# Shaping a minibinder for a GNAT acetyltransferase

The target is a GNAT family acetyltransferase from Rhizobium subbaraonis: MKSDYRIETLAQQTALSAFALLHLVEPSFPVEDWDALAAAGSGWTCVVAQDQQGYIRGLAVYRTRRHPVAGDLMDVPIFIAASVADDAGIAEQAFEWLRNRASRCSYIRVWSAIPKALAYMQDEDAFARWDHGLIYRVQSKAPPALL

The starting binder has 76 residues: SEEVEEEDIEILEQEVIEELPGGRVKVRVRFKFKGIETEIIGPQDQPKSQKKFDKKKLIREHRILLLVFKRIAERE

Computed backbone of the complex, before any changes:
Amino acid sequence: MKSDYRIETLAQQTALSAFALLHLVEPSFPVEDWDALAAAGSGWTCVVAQDQQGYIRGLAVYRTRRHPVAGDLMDVPIFIAASVADDAGIAEQAFEWLRNRASRCSYIRVWSAIPKALAYMQDEDAFARWDHGLIYRVQSKAPPALL
Amino acid sequence: SEEVEEEDIEILEQEVIEELPGGRVKVRVRFKFKGIETEIIGPQDQPKSQKKFDKKKLIREHRILLLVFKRIAERE
């Protein structure tokens, strides 16, 4: 039986707890960069997975952009699932949340390595390359019939 | 099952995208995973003399997301 996680966009009151998870995985990531990344208007969306006790066990950071090769891309530089017992269940629920919001995208790209700073996430040359990350091809759905 | 297995992965395309120092290469693969067409486009650094794509390394390096993809494929 899978545990249920609460998957939602980052709230202001949970931002520090989400950074603690990022810091555990990538200690080099500056808190100043996280503050900028998590701020409104950054261009990035932060999503957290909370367990039944309210602890943050998952973090995803993404944006959707037009890509020169991929078309409409959901780009995911940060995707963390951290649990002693259920990291796959966290990851599944977080990825499904992303996939449900990627219906207008052709692909979801999850980066293979956590970026060490915001500058790597904003590197336009790295964005434009089509040679990194694990790529999920989003399946097209037929439009609803308007009969 | 709870594990990703090599037979879950059917390589559709493999190409060298960059030559690296020391006789190594980066490869890009497109693969089918339990009937879902999926790509890995990140480099897998391997010796140039190595002809077969290293599925064990792929699974080891991306275990969690490949398991998620397997669950999606089996559900859909």

The binder's third strand pairs with the target strand around Ile135, while its helix lies across the target's Phe95 and Leu134 and ends near Glu92, Glu96 and Arg99. All structures and binding changes here are computed, not measured.

## The helix and the pairing strand

Does E76P, at the binder's C-terminus, favour or disfavour binding?

Result: It is predicted to do neither. Proline gives up a salt bridge to the target's Arg99 but also escapes the like charge of Glu96, so the effects may cancel.

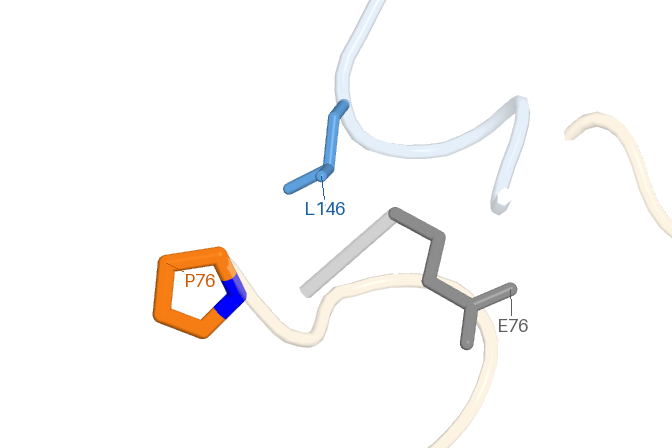
E76P near target Leu146, with the old binder laid onto the new pose: old side chain gray, new one orange, target residues blue. The close-ups each come from a single predicted structure, whose polar contacts are dashed; the text follows the consensus of the predictions, so the two can differ.

How does E39F, in the pairing strand, affect binding strength?

Result: Predicted strength is unaffected. Glu39's backbone hydrogen bond to the target's Ile135 disappears, and the ring only grazes Tyr107 and Ile135. The contacts leave this tolerance unexplained.

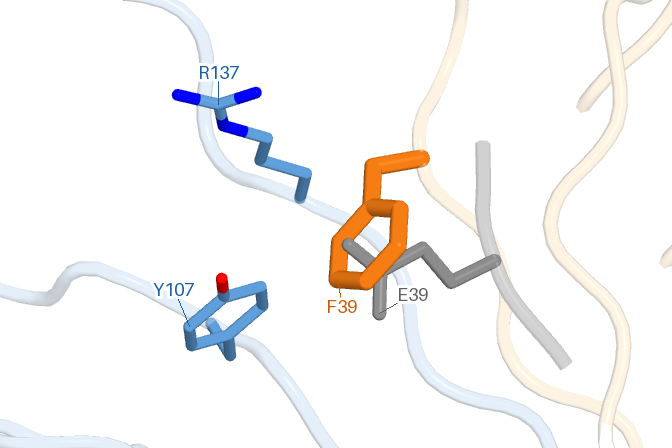
E39F with target Tyr107 and Arg137, the old binder overlaid on the new pose.

Does I64K, in the helix, disrupt association?

Result: No, modelled association is unaffected. Lysine rests against the target's Asp87 as isoleucine did and adds a hydrogen bond to Ala81's backbone, suggesting a position that accepts polar side chains.

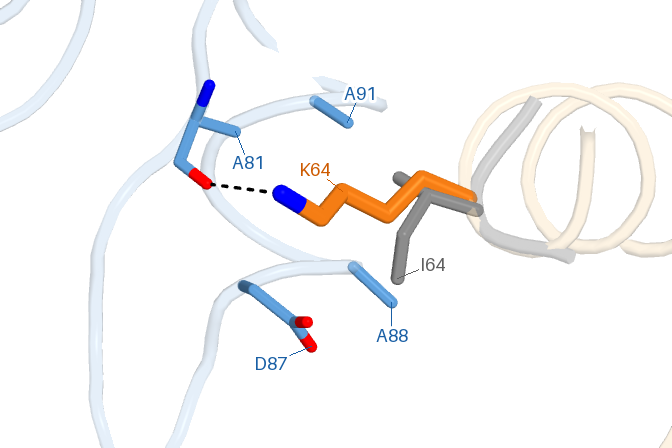
I64K with target Ala81, Asp87, Ala88 and Ala91.

True or false: the helix mutant K56R and the running best bind about equally?

Result: True, as predicted. Both residues are positive, and neither steadily touches the target.

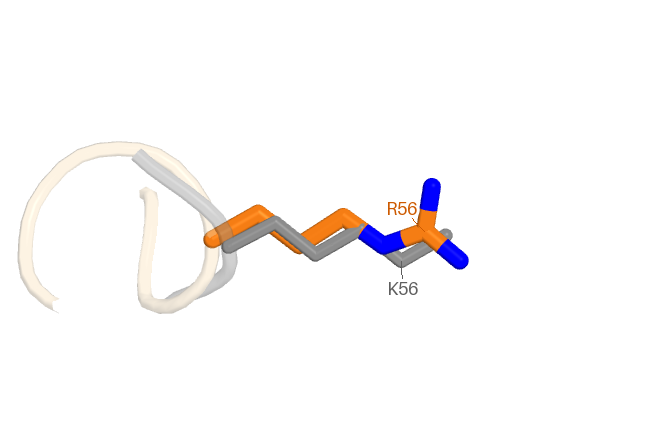
K56R, with no target residue close enough to draw.

Does V68E, in mid-helix, tighten or loosen the complex?

Result: Neither, in the model. Valine sits against the target's Ala91, Glu92 and Phe95. Glutamate keeps the last two contacts, perhaps through its flexible carbon stem, and is tolerated despite the nearby negative charges of Glu92 and Glu96.

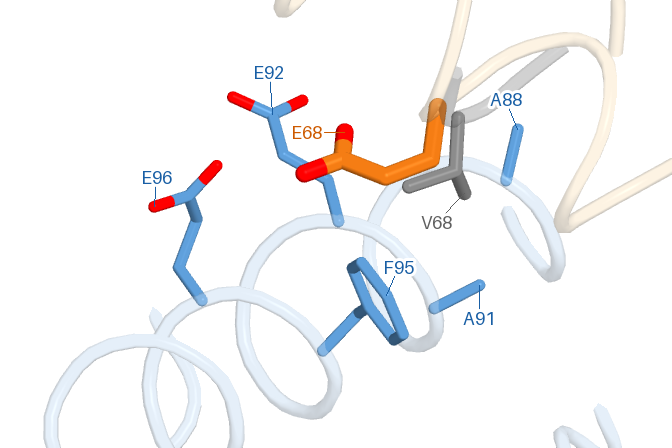
V68E with target Ala91, Glu92, Phe95 and Glu96.

Is the strand mutant E39Q a stronger or weaker binder than the running best?

Result: Neither; it is expected to bind equivalently. Glutamine preserves the hydrogen bond to the target's Ile135, which uses backbone atoms and needs no charge.

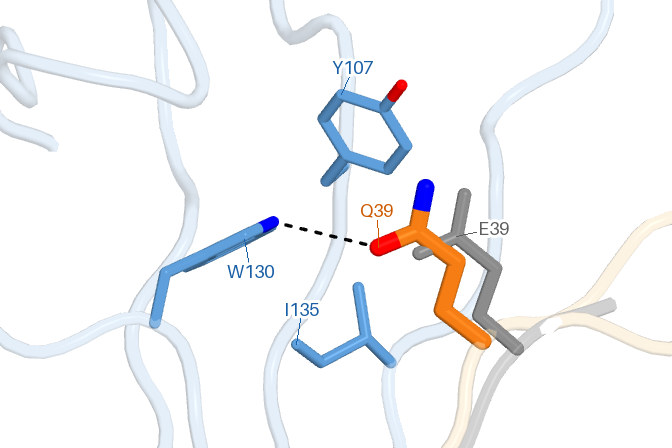
E39Q with target Tyr107, Trp130 and Ile135.

Does E76D, at the C-terminus, favour or disfavour binding?

Result: Neither, by prediction. The shorter acid still pairs with the target's Arg99 and no longer crowds Glu96, to no clear benefit.

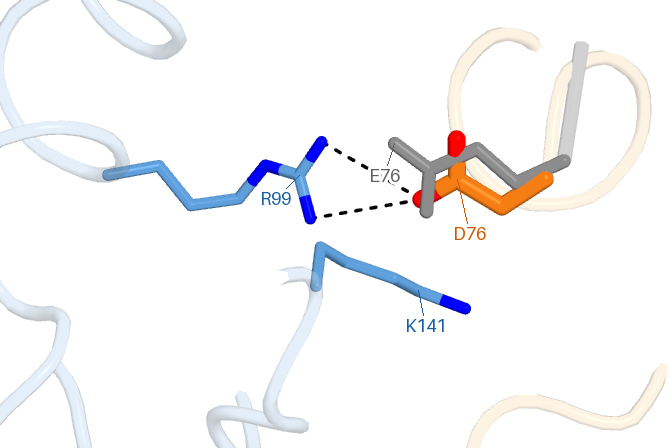
E76D with target Arg99 and Lys141.

What does S49D, in a binder loop, do to binding strength?

Result: Computed strength is unaffected. Neither serine nor aspartate holds a contact with the target. The starting design remains the running best.

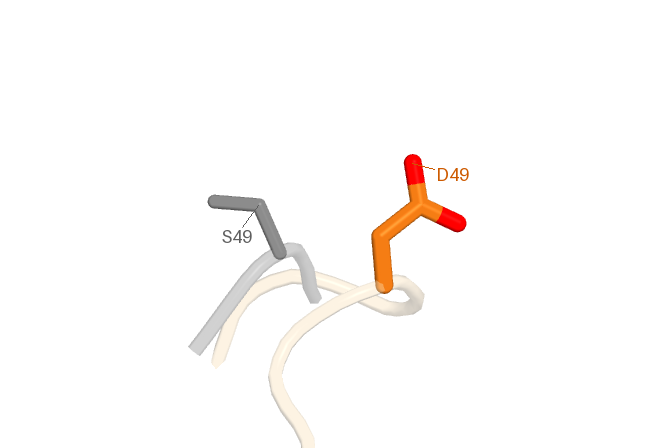
S49D, with no target residue in drawing range.

## Around the target's Trp130 and Leu134

Does P43Y, in the pairing strand, disrupt association?

Result: No, association is predicted to improve. Proline touched only the target's His132. Tyrosine lies against Trp130, Asp131, His132 and Ile135 and hydrogen-bonds to Trp130's backbone, so a broad ring with a polar tip seems to suit this loop.

The modelled strand pairing also shifts: the binder's Ile41 now pairs with the target's Ile135, and Glu39 with Arg137. The binder's Lys26 gains a salt bridge to Asp131, and these changes may contribute too. This mutant becomes the running best.

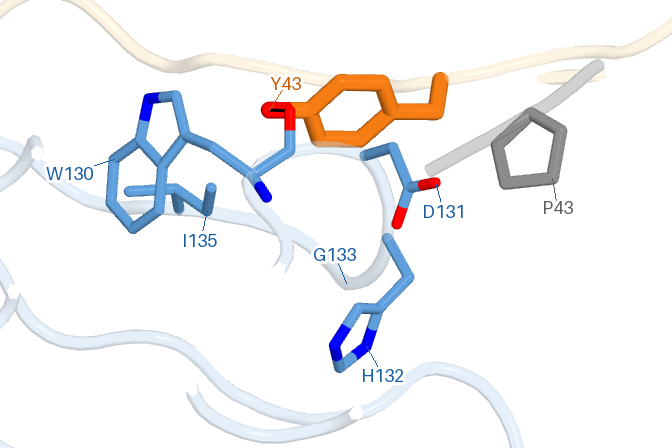
P43Y with target Trp130, Asp131, His132 and Ile135.

True or false: the helix mutant F69L and the running best bind about equally?

Result: True, in the model. Phenylalanine spans the target's Phe95, Leu134 and Tyr136, whereas leucine reaches only Tyr136. A smaller hydrophobic side chain apparently suffices.

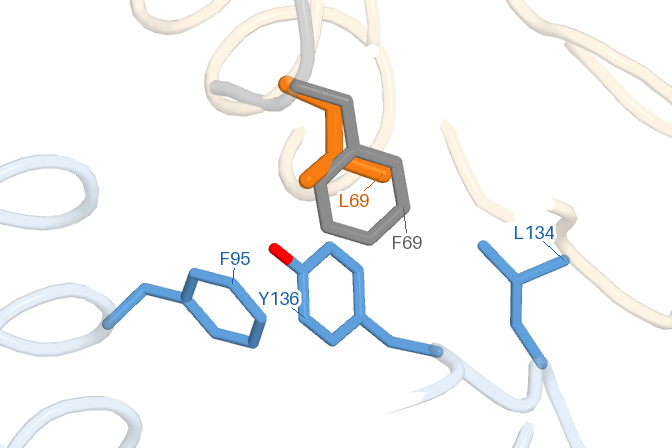
F69L with target Phe95, Leu134 and Tyr136.

Does I41E, in the pairing strand, tighten or loosen the complex?

Result: Neither; the modelled complex is about as tight. Glutamate retains isoleucine's backbone bond and packing with the target's Ile135 and adds a hydrogen bond to Trp130. Pairing may matter more here than hydrophobicity.

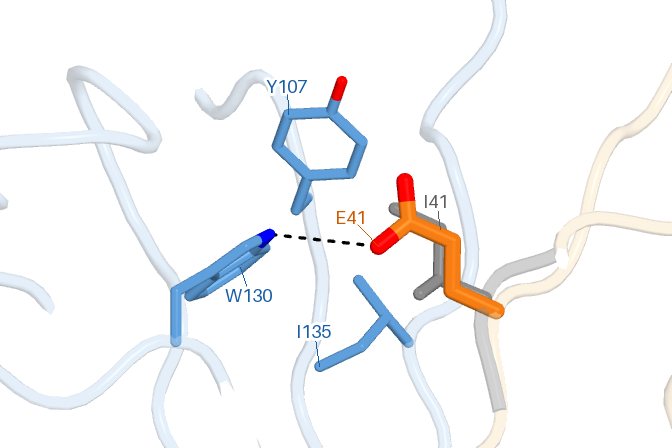
I41E with target Tyr107, Trp130 and Ile135.

Is the neighbouring I40F mutant a stronger or weaker binder than the running best?

Result: A far weaker one, by prediction. Isoleucine rests on the target's Leu134; phenylalanine loses that contact and merely brushes Ser112 and Gly133. The binder's Glu39 slips back to pair with Ile135, suggesting that the ring does not fit and displaces the strand.

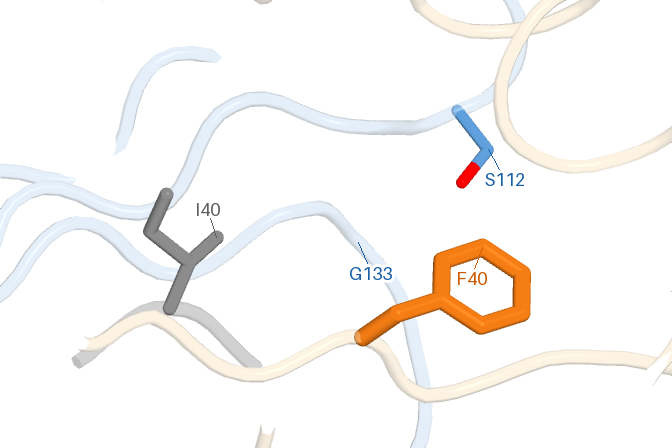
I40F with target Ser112 and Gly133, the old binder overlaid on the new pose.

## The charged rim

Does E76Y, at the C-terminus, favour or disfavour binding?

Result: It strongly disfavours predicted binding. The salt bridge to the target's Arg99 goes, and tyrosine finds no lasting partner. Yet proline lost that bridge harmlessly in the starting design, so the bridge alone is an incomplete explanation. The binder's Glu39 also loses its backbone bond to Arg137, hinting at a wider disturbance.

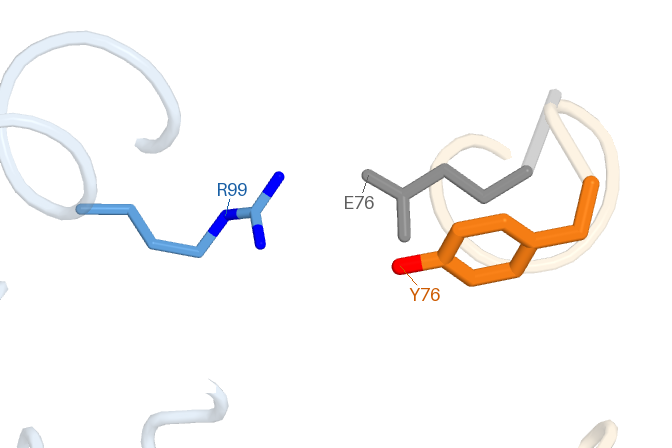
E76Y with target Arg99.

How does K26R, in the binder's second strand, affect binding strength?

Result: Predicted strength increases. Arginine keeps lysine's packing and salt bridge with the target's Asp131, though it loses a hydrogen bond to that residue's backbone. Its broad guanidinium group may engage the carboxylate better, but the contacts do not settle the reason. This mutant, which retains Tyr43, becomes the running best.

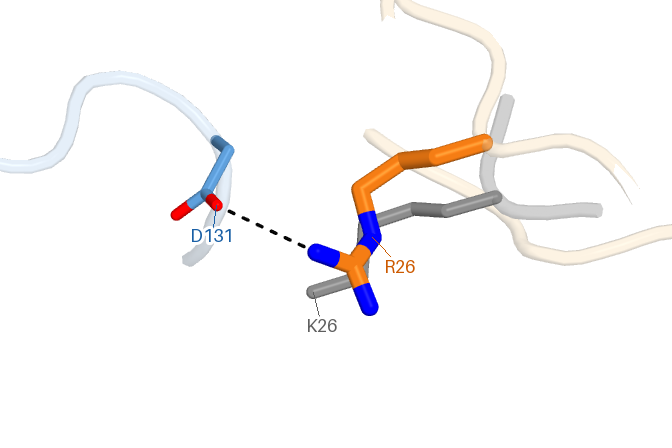
K26R with target Asp131.

Does E61K, in the helix, disrupt association?

Result: Yes, modelled association is severely disrupted. Glutamate had no steady target contact, lysine only skims the target's Ser112, and the binder's Arg28 loses its bond to Trp130's backbone. These changes hardly explain so large a drop; reversing the charge might unsettle the binder's lysine-rich helix.

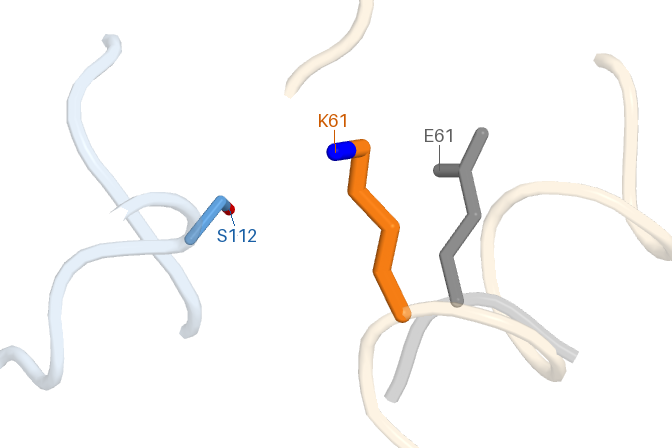
E61K with target Ser112.

## The centre of the interface

True or false: the helix mutant V68F and the running best bind about equally?

Result: False; it is predicted to bind far worse. Valine nestles against the target's Ala91, Glu92 and Phe95, but phenylalanine yields no reliable bound arrangement, so its contacts are uncertain. Since glutamate was tolerated earlier, rigid bulk is a plausible cause.

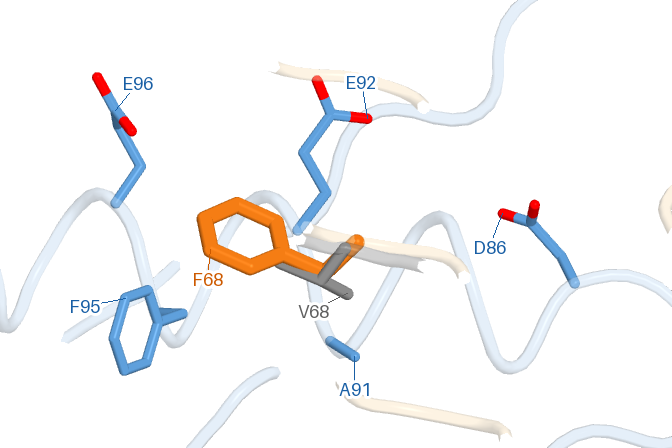
V68F with target Ala91, Glu92, Phe95 and Glu96.

Does E39S, in the pairing strand, tighten or loosen the complex?

Result: It greatly loosens the modelled complex. Glutamate offers the target's Arg137 a backbone bond, packing and a salt bridge. Serine loses all three and only brushes Gly133, Leu134 and Ile135. Phenylalanine and glutamine were tolerated before the pairing shifted, so this position may have become important only once it faced Arg137.

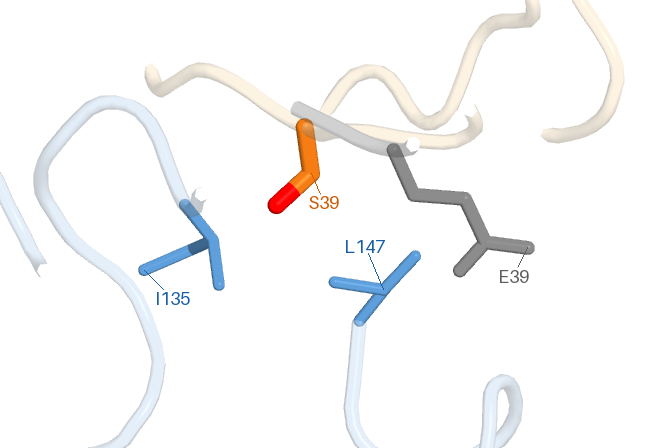
E39S with target Ile135 and Leu147, the old binder overlaid on the new pose.

Is the helix mutant L66H a stronger or weaker binder than the running best?

Result: It is expected to be much weaker. Leucine packs against the target's Leu134, which histidine scarcely reaches, and the binder's Glu39 and Ile41 lose packing too. A polar ring probably suits this hydrophobic patch poorly.

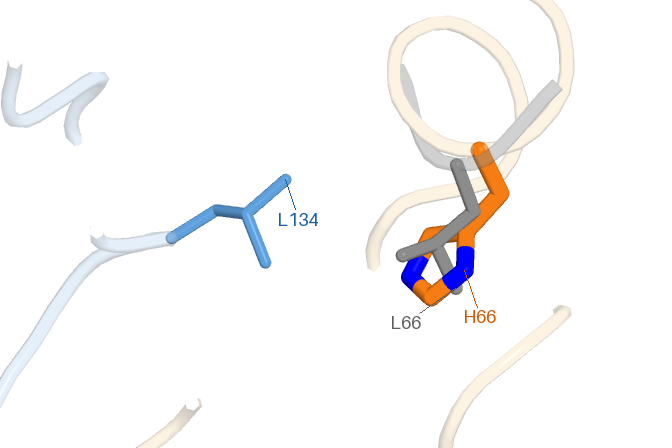
L66H with target Leu134.

## What the target wants

The best design carries P43Y and K26R. It is predicted to bind far better than the start, with a confidently modelled interface.

Its sequence is: SEEVEEEDIEILEQEVIEELPGGRVRVRVRFKFKGIETEIIGYQDQPKSQKKFDKKKLIREHRILLLVFKRIAERE

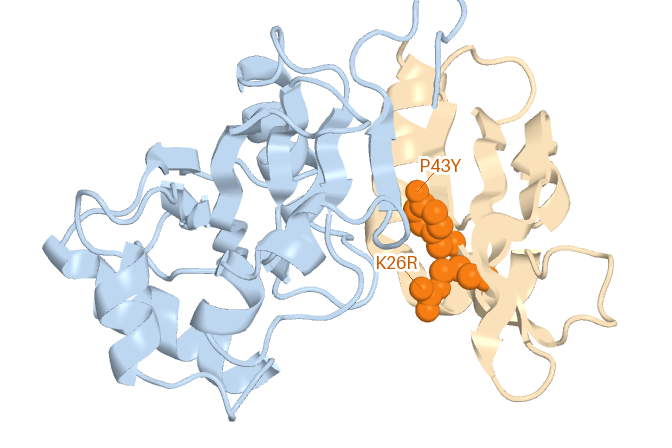
The final complex, target pale blue and binder pale orange, with the changed side chains as orange spheres.

The predictions favour a binder that grips the target's Trp130–His132 loop, using tyrosine at position 43 for packing and hydrogen bonding and arginine at 26 for Asp131. Along the strand, they favour backbone pairing of binder position 41 with the target's Ile135, where isoleucine or glutamate serves, and glutamate at 39 facing Arg137.

For the hydrophobic centre, they favour aliphatic side chains at binder positions 40 and 66 against the target's Leu134. Beside Phe95, position 68 takes valine or glutamate, and 69 takes phenylalanine or leucine. The binder's Leu65, Arg71, Ile72 and Arg75 also make contacts, but their preferences are untested.

The modelled results warn against phenylalanine at 40 or 68, histidine at 66, serine at 39, lysine at 61 and tyrosine at 76. An aromatic ring helps at position 43, where there seems to be room for it, but added bulk is no general route to tighter predicted binding.